# Reading a nanobody interface on Hsp15

A proline sits in a loop near the C terminus of the target, the ribosome-associated heat shock protein Hsp15 from Sphingomonadales. It marks one side of a site that continues across strands bearing isoleucine and valine and into loops rich in arginine. The binder was a nanobody, and each variant was built from and compared with the best design so far, called the incumbent. Every structure here was modelled, and every outcome is a prediction drawn from those models rather than a measurement.

Target sequence: MKAKTASRAAKTPEPGSEVIRIDKLLWFLRFVRNRTMAKRLSVKGHVRLNGRRVERAHTSVRAGDILTIPQGREVHVVRISKLPDRRGPPAAANSCFERLEPGRLN

Starting nanobody: QVQLVESGGGLVQPGGSLRLSCAASGFTSNEIFLTWVRQAPGKGPEWIATIFLDGYTLYADSTKGRFTISRDNAKNTLYLQMTSLKPEDTALYYCARLDYDEETREPSQYRGPGTQVTVSS

Predicted complex (target, then binder):
């Protein structure tokens, strides 16, 4: 018998297995001006992930997830299409999500 | 079979009140939000109000203070209480729902056929 199954056991990562902390994500995608505001927003329980309240700044987010982000008199509902690795310019941030706000459905 | 069905529309005089209902059935995915939208003849859709599972609500400026969104989770029903109605509130009112399916990781959008509200003398 060959013992080659151990080398083949290195699995391709599952799609969507990469995660980012929600506080980093909010800052990288420019929903907040700085990391302090991102942390405050993440712990107040007003941001939602897939319909559930977010109460911890280190909550994991992955591609495909839906965020509900209240900001002042507006709410953003966005689906994350890819995870950013830095706070880039607005165009790069906008390429990472699609908007699903109530007034934009259909 | 998922379904949203509105009711409670009708003819009402200016200054009057009306309560709309939206009965939901058949949904098994995570709810992101429920919302009311209206569409007047010859106009695009206008967002009115949104409610989340925990009762958090958001209102458009045009109807804030006159309209109240609420829900009864035991009855799977969404409500819109309208007061101080004006002729410009005349429109087809419909509810809409955004879901997230954990298995497919896809959002799904739903809307009902709507209920007509006519505010006229």
């Amino acid at each position: 018998m060959k013992a080659k199954t151990a080398s083949r056991a290195a699995k391709t990562p599952e799609p969507g297995s990469e995660v980012i902390r929600i506080d980093k994500l909010l800052w990288f995608l420019r929903f907040v001006r700085n990391r302090t505001m991102a942390k405050r927003l993440s712990v107040k329980g007003h941001v939602r992930l897939n319909g559930r309240r977010v109460e911890r700044a280190h909550t994991s987010v992955r591609a495909g997830d839906i965020l509900t982000i209240p900001q002042g008199r507006e709410v953003h509902v966005v689906r994350i299409s890819k995870l950013p690795d830095r706070r880039g310019p607005p165009a790069a941030a906008n390429s990472c999500f699609e908007r699903l706000e109530p007034g934009r459905l259909n | 079979q998922v379904q949203l069905v509105e009711s409670g529309g009708g003819l009402v005089q200016p200054g009057g009140s009306l309560r709309l209902s939206c009965a939901a059935s058949g949904f098994t995915s995570n709810e992101i939000f429920l919302t009311w939208v209206r569409q007047a003849p010859g106009k695009g859709p206008e967002w009115i109000a949104t409610i989340f599972l925990d009762g958090y609500t958001l209102y458009a400026d045009s109807t804030k203070g006159r309209f109240t969104i609420s829900r009864d989770n035991a009855k799977n029903t969404l409500y819109l209480q309208m007061t101080s109605l004006k002729p410009e509130d005349t429109a087809l009112y419909y509810c809409a729902r955004l879901d997230y399916d954990e298995e497919t990781r896809e959002p799904s959008q739903y809307r009902g056929p709507g209920t007509q509200v006519t505010v006229s003398s």

Residues are numbered sequentially along each chain, not by an antibody scheme. In the starting model, that proline, target Pro102, lay against binder Phe33, Trp47 and Thr50. Target Ile66 was covered by binder Ile32, Tyr100 and Pro107. All three of the nanobody's binding loops, CDR1, CDR2 and CDR3, reached the target.

## CDR3 and CDR1 around target Ile66

The first variant combined Glu102Leu and Arg105Phe in CDR3. Binder Glu102 had only grazed target Asn50. Binder Arg105 had formed a salt bridge with target Asp65, hydrogen bonded to the backbone of Ala63 and rested against the like-charged Arg62, while its own backbone bonded to target Arg79.

The predicted effect was strongly negative, and the complex could not be modelled reliably. Phenylalanine cannot replace arginine's polar interactions, which is a plausible cause, although the two changes were not separated.

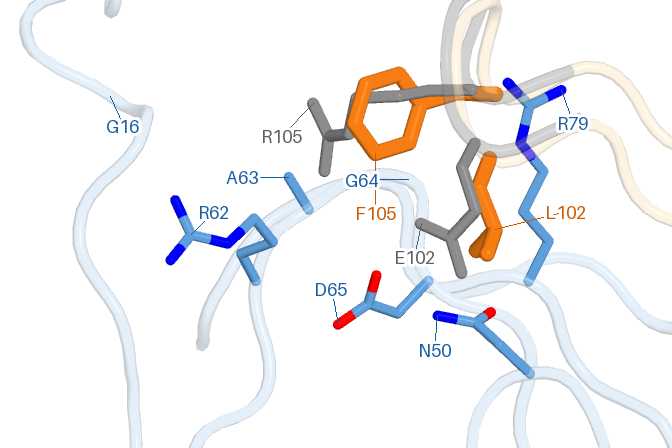
Arg105Phe and Glu102Leu near target Asn50, Arg62, Asp65 and Arg79, with old side chains in gray, new ones in orange and target residues in blue. Each close-up shows one of several predicted models, with close polar atoms joined by dashes; the text goes by what most predictions agree on, which may be fewer bonds.

Next came Ile32Lys in CDR1, where the isoleucine had packed against target Asn50 and Ile66. This change had a large negative predicted effect. No dependable pose emerged, so the reason is an inference: lysine probably placed a charge, which needs water or a polar partner, where a branched hydrocarbon had suited the target's isoleucine.

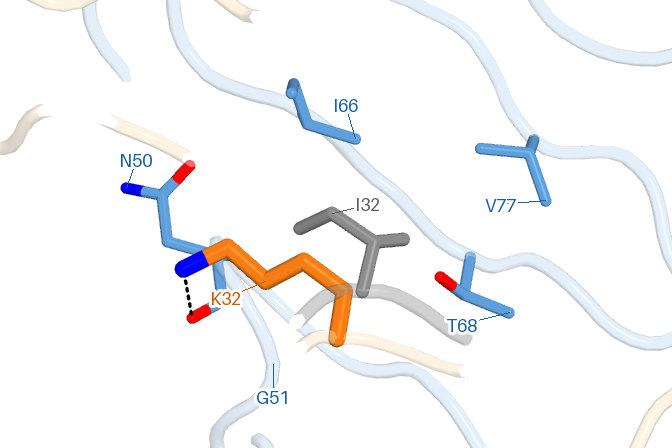
Ile32Lys beside target Asn50, Ile66 and Thr68.

Tyr100Gln and Arg105Glu were tried together. Binder Tyr100 had lain against target Asn50 and Ile66, and binder Arg105 had held its network around target Asp65. For this pair the predicted effect was sharply negative, and the binder's placement became uncertain. Glutamine offers less nonpolar surface than tyrosine, and glutamate would be expected to repel Asp65, so either change could have contributed.

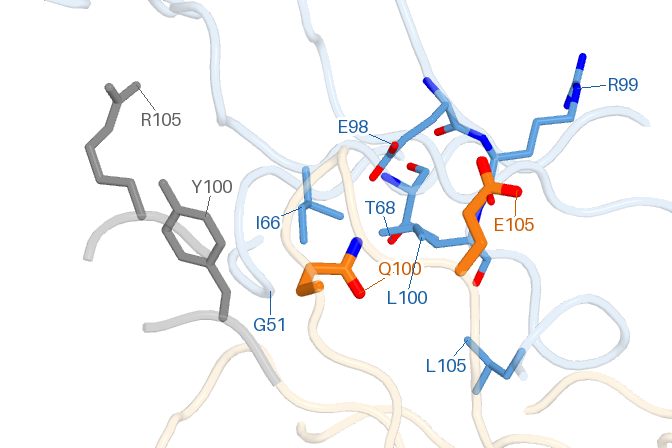
Arg105Glu and Tyr100Gln laid onto the earlier design's pose, with target residues including Ile66, Thr68 and Leu100.

## The target's C-terminal loop

Phe33Tyr added a hydroxyl to a CDR1 ring that had touched target Val77, Pro102 and Leu105. The predicted effect was positive, and this variant became the incumbent.

Tyr33 kept the packing against Val77 and Pro102 and made a hydrogen bond to the backbone of target Leu100. Elsewhere, binder Pro45, Trp47 and Tyr56 gained contact with target Gly103, Val75 and His46, respectively, while binder Thr50 left Pro102 and binder Gln109 lost its bond to target Asn106. The likely benefit was that the ring still fitted its nonpolar surroundings while the hydroxyl found a backbone partner.

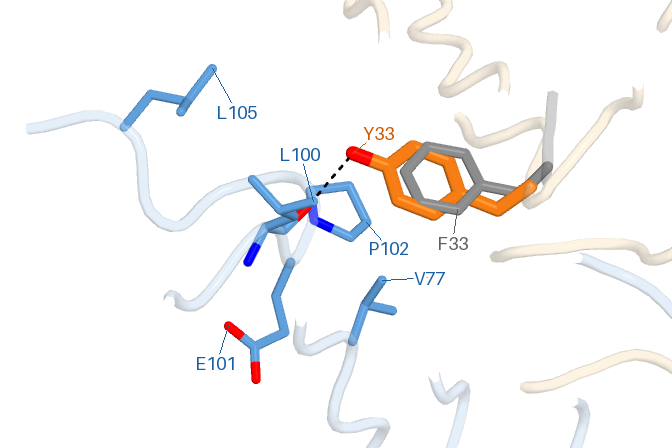
Phe33Tyr among target Val77, Leu100, Glu101, Pro102 and Leu105.

The following variant paired Leu58Asp in CDR2 with Leu98Asp in CDR3. Binder Leu58 had rested on target Pro70 and Val75, and binder Leu98 on target Leu100. The result was a heavily negative predicted effect, with no trustworthy model of the complex. Stripping water from a carboxylate to press it against hydrocarbon is costly, and that cost may have arisen at either position or both.

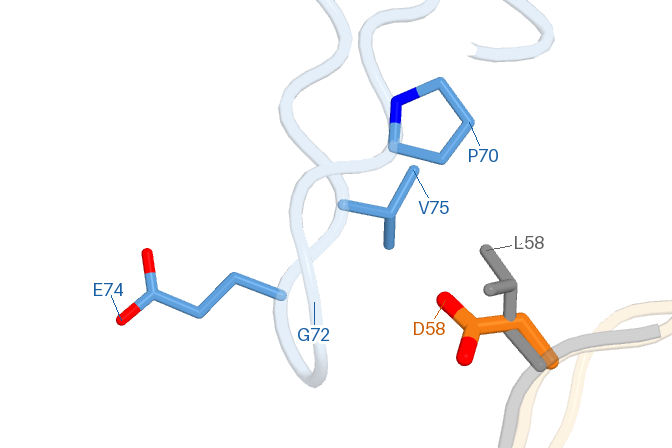
Leu58Asp laid onto the earlier design's pose, near target Pro70, Glu74 and Val75.

## The loop holding target Asn50 and Arg52

Glu102Ser shortened a CDR3 side chain that, in the incumbent, formed a salt bridge with target Arg52. The predicted effect was neutral, and the change was not kept. Serine made no lasting contact, and binder Tyr100 lost a hydrogen bond to the backbone of target Gly64. The bridge was apparently worth little, as is common where water competes for both charges.

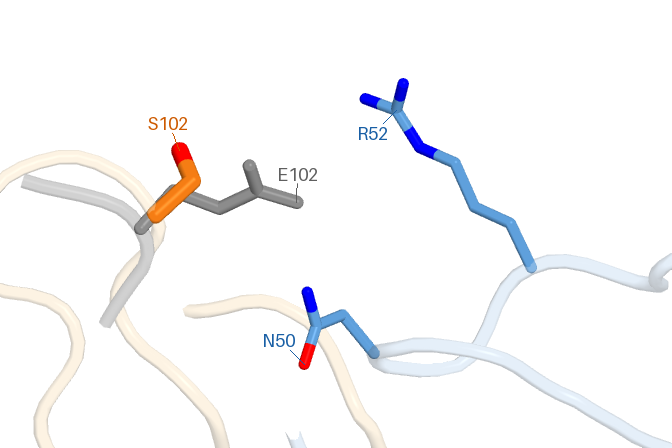
Glu102Ser with target Asn50 and Arg52.

In CDR1, Asn30Asp put a charge on a residue that had only brushed target Asn50 and Arg52. Here the predicted effect was strongly negative. Asp30 did form a salt bridge with Arg52, but binder Pro45, Trp47 and Leu58 lost their respective contacts with target Gly103, Val75 and Pro70. The new attraction may have drawn the binder away from better packing, so a local gain has to be weighed against the whole interface.

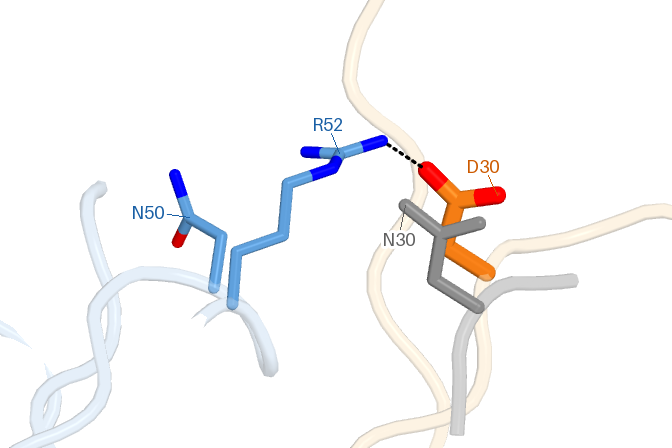
Asn30Asp with target Asn50 and Arg52.

## CDR2 between target Val75 and Arg48

Leu34Met and Tyr56Leu arrived in one variant. Binder Leu34, in CDR1, had no persistent contact with the target, while binder Tyr56, in CDR2, had leaned on target His46. Their joint predicted effect was positive, and both changes joined Tyr33 in the incumbent.

The pose shifted, and Leu56 settled against target Pro70 and Val75. Binder Phe52 gained target Val75 and Val77, and binder Thr50 regained Pro102, while binder Thr35, Pro45 and Trp47 gave up contacts. Leucine's fit to the nonpolar patch is an appealing explanation. However, Met34 could have influenced the pose from within the binder, even though it made no steady target contact either.

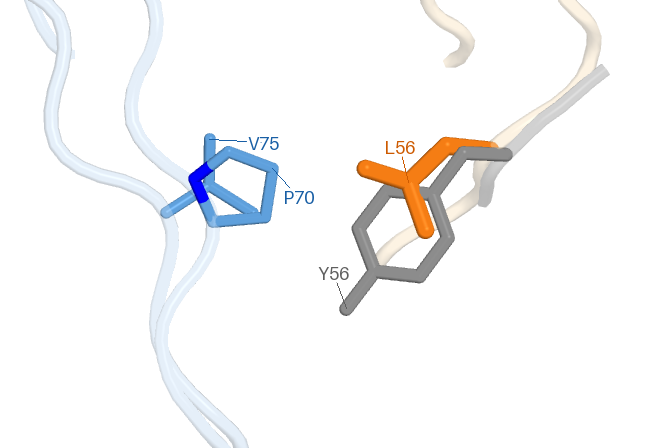
Tyr56Leu by target Pro70 and Val75, with the old binder laid onto the new pose.

Phe52Ser exchanged a large CDR2 ring, which had covered target Thr68, Val75 and Val77, for a small polar group. A positive predicted effect followed, and Ser52 was carried forward in the new incumbent.

Serine retained only the contact with Val75. Binder Tyr33, however, now packed against target Leu100 and Glu101 as well, and binder Thr35 took over from Thr50 at target Pro102. Removing bulk probably let CDR1 sit closer to the C-terminal loop. A side chain can touch a good deal of the target and still hinder its neighbours.

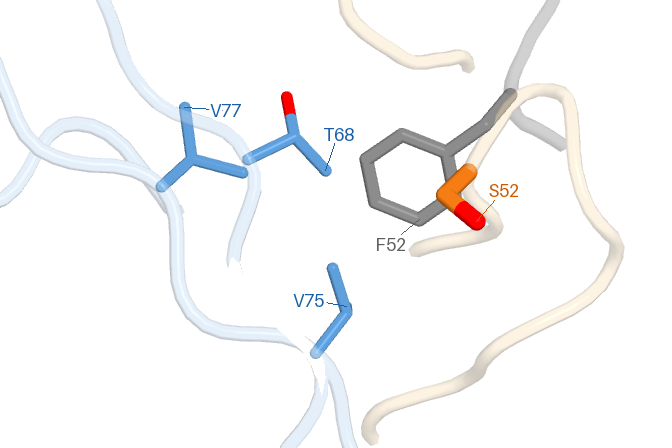
Phe52Ser facing target Thr68, Val75 and Val77.

Thr57Trp enlarged a CDR2 residue that had made only glancing contact with target Arg73, Glu74 and Val75. The predicted effect was negative by a wide margin, and the model gave no convincing pose. There may have been no room for the indole, or the binder's local backbone may have depended on a compact, beta-branched threonine.

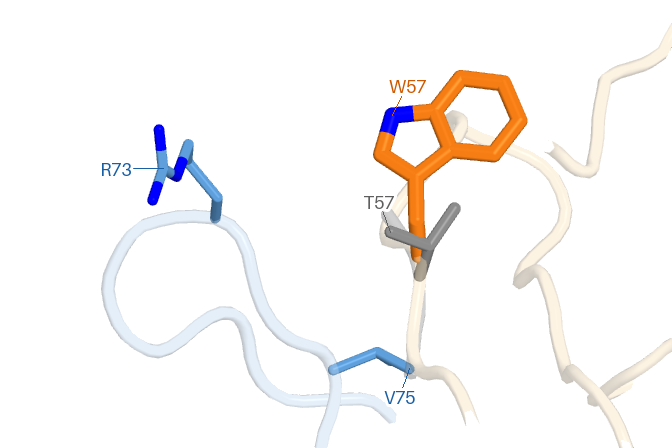
Thr57Trp laid onto the earlier design's pose, near target Arg73 and Val75.

Thr57Glu replaced the same lightly engaged threonine with an acid. Its predicted effect was also strongly negative. Glutamate found no stable partner, and packing was lost between binder Tyr33 and target Leu100, binder Ser52 and target Val75, and binder Leu56 and target Arg73. Taken together, the two substitutions suggest that Thr57 helped position the residues around it.

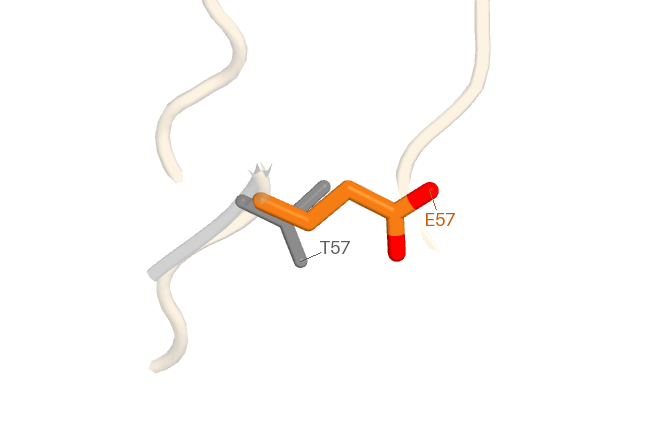
Thr57Glu with the old binder laid onto the new pose and no target residue close enough to be drawn.

Leu53Lys altered the CDR2 leucine that had lain along target Arg48. The predicted effect was negligible, so the incumbent kept its leucine. Lysine preserved the packing despite bringing a like charge near Arg48. Its methylene chain probably stood in for leucine, and the neighbouring binder Asp54 may have softened the repulsion.

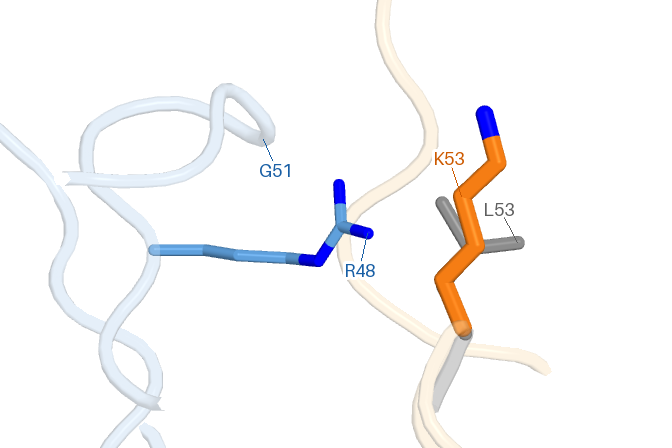
Leu53Lys beside target Arg48 and Gly51.

## The strands and their flanking loops

Another variant joined Leu58Tyr with Glu102Gln. By now binder Leu58 touched target Glu74, Val75, Glu101 and Arg104, and binder Glu102 both packed against target Arg52 and formed a salt bridge with it. Together the changes had a large negative predicted effect.

Tyr58 kept only Val75, and Gln102 merely skimmed target Asn50. Binder Tyr33 lost its packing with target Leu100 and Glu101, and binder Thr35 ceded target Pro102 to Thr50, with both Tyr33 and Thr35 meeting target Leu105 instead. Since serine had been tolerated at binder position 102 in an earlier incumbent, the bulky tyrosine is the likelier cause, though it was not tested alone.

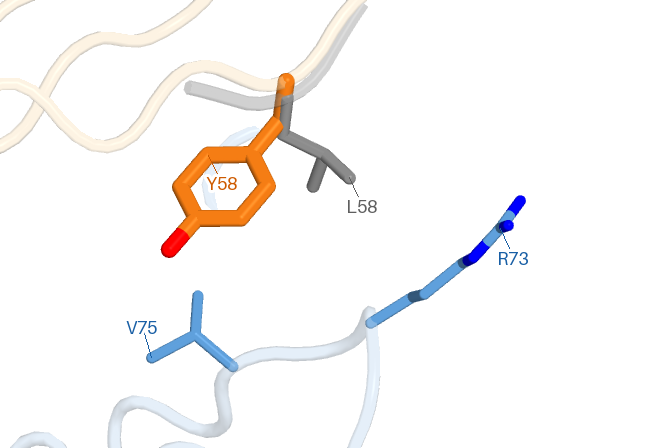
Leu58Tyr near target Arg73 and Val75, with the old binder laid onto the new pose.

Asn30Ala trimmed a CDR1 residue that in this incumbent hydrogen bonded to the backbone of target Asn50. The predicted effect proved severely negative, leaving no reliable pose to inspect. Neither alanine nor the earlier aspartate can donate a hydrogen bond from its side chain, so both results fit a preference for asparagine's neutral amide.

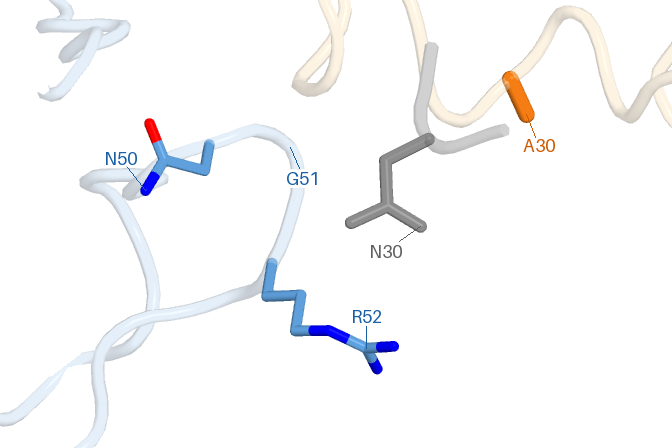
Asn30Ala laid onto the earlier design's pose, with target Asn50, Gly51 and Arg52.

Thr50Arg and Pro107Arg introduced arginines into CDR2 and CDR3. Binder Thr50 had been just within reach of target Pro102, and binder Pro107 had packed against target Ile66 and Arg79. The predicted effect came out strongly negative.

Arg50 packed against Pro102 and bonded to the backbone of target Val75. Arg107 kept Ile66 and formed a salt bridge with target Glu98, but sat near the positive Arg79. Binder Gln109 gained contact with target Leu105, whereas binder Tyr33 lost packing with target Leu100 and Glu101, and binder Leu56 with target Arg73. Those losses and the charge repulsion presumably outweighed the new bonds.

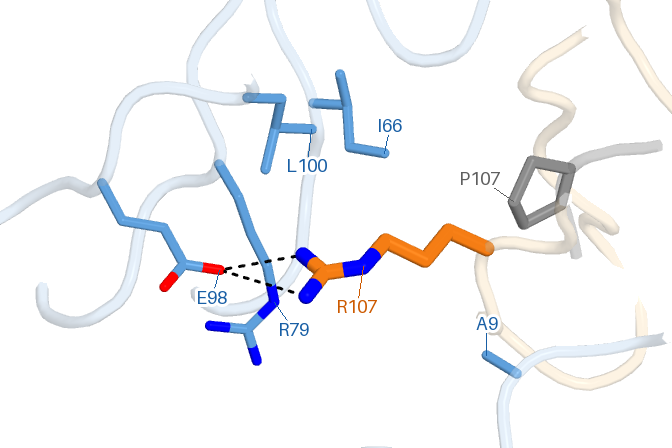
Pro107Arg among target Ile66, Arg79, Glu98 and Leu100.

Thr50Met was then combined with Tyr100Thr. The binder's threonine had scarcely reached target Pro102, while its tyrosine had covered target Asn50 and Ile66. A strongly negative predicted effect resulted, and the binder could not be placed with confidence. Both variants that removed Tyr100 fared poorly, as did both that enlarged Thr50, so lost aromatic packing and crowding each remain possible.

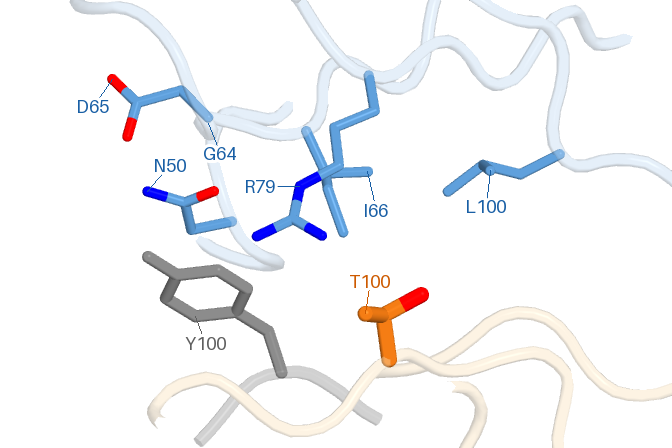
Tyr100Thr laid onto the earlier design's pose, near target Asn50, Gly64, Asp65 and Ile66.

Glu106Lys reversed the charge of a CDR3 residue that had formed a salt bridge with target Arg79. The predicted effect was essentially neutral, and the incumbent stood. Lysine made only fleeting contact with Arg79. Its flexible chain could probably turn toward solvent, and the original bridge seems to have contributed little.

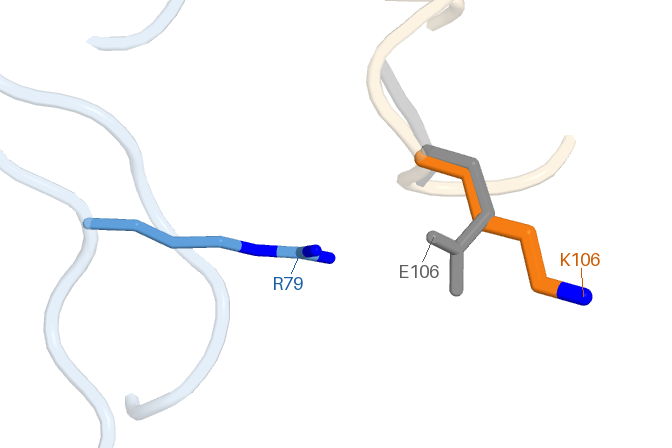
Glu106Lys with target Arg79.

Leu58Gln placed a neutral amide where the binder's leucine had met target Glu74, Val75, Glu101 and Arg104. There was no appreciable predicted effect, and leucine was retained. Gln58 packed against Val75 and hydrogen bonded to its backbone, which may have compensated for the other contacts. The position therefore did not strictly require a hydrocarbon side chain.

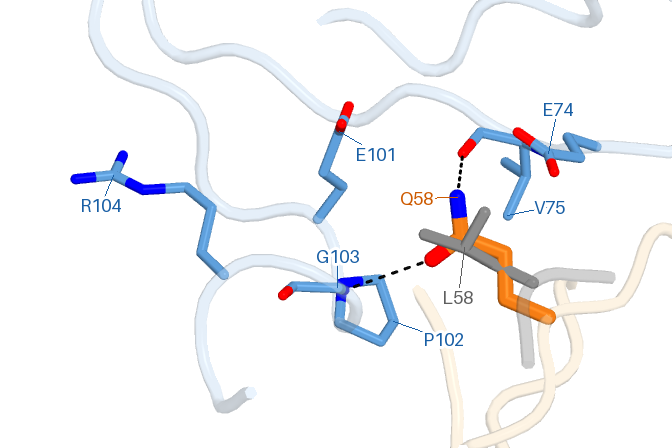
Leu58Gln with target Glu74, Val75, Glu101 and Arg104.

Leu56Tyr was paired with Pro107Ile. Binder Leu56 had nestled against target Pro70, Arg73 and Val75, and binder Pro107 against target Ile66 and Arg79. The predicted effect was strongly negative, with no well-defined pose. Tyrosine had been compatible with a modelled complex in the starting design, but it may have suited the shifted pose less well. Alternatively, CDR3 may have needed proline's rigidity, which would also fit the variant containing Pro107Arg.

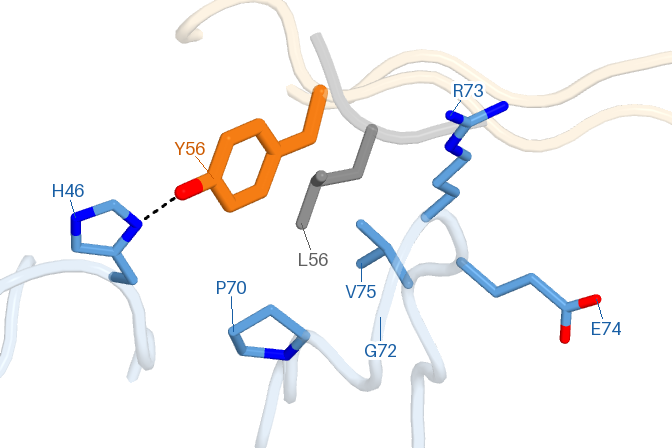
Leu56Tyr among target His46, Pro70, Arg73 and Val75.

## The whole interface

The best design overall was the incumbent established by Phe52Ser, which also carried Phe33Tyr, Leu34Met and Tyr56Leu. Relative to the starting nanobody, their combined predicted effect was strongly positive, and the interface was modelled with confidence.

Final nanobody: QVQLVESGGGLVQPGGSLRLSCAASGFTSNEIYMTWVRQAPGKGPEWIATISLDGLTLYADSTKGRFTISRDNAKNTLYLQMTSLKPEDTALYYCARLDYDEETREPSQYRGPGTQVTVSS

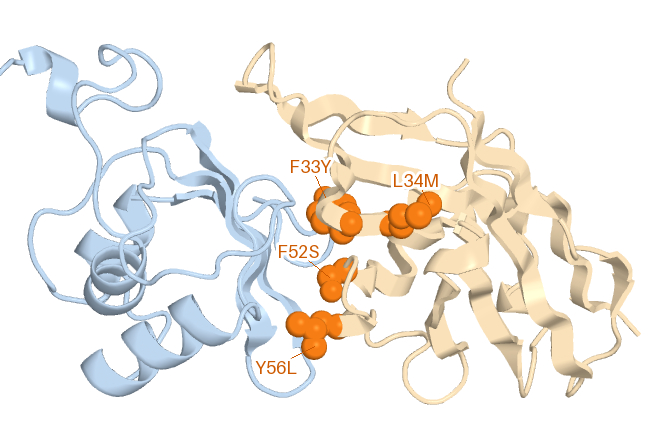
The whole final complex, with the target in pale blue, the binder in pale orange and the side chains changed by Phe33Tyr, Leu34Met, Phe52Ser and Tyr56Leu as orange spheres.

The predictions favored a binder that fitted closely against the target's strands and C-terminal loop. The clearest preferences were tyrosine at binder position 33, packing on target Val77 and Pro102 while bonding to the backbone of Leu100, and a small serine at binder position 52. Near target Val75, they favored leucine at binder position 56, gained together with Met34, and either leucine or glutamine at 58.

They also favored keeping the binder's nonpolar Ile32 against target Ile66, the amide of its Asn30 beside target Asn50, and its compact Thr57. Binder Thr50, Leu98, Tyr100, Arg105 and Pro107 appeared worth preserving too, although that evidence came only from paired changes. The salt bridges of binder Glu102 and Glu106 could each be given up, and position 53 accepted lysine.

The predictions disfavored charges against the target's nonpolar patches and added bulk at binder position 57, and possibly at 50 and 58. They also disfavored variants that gained a salt bridge while losing packing on the strands or the C-terminal loop.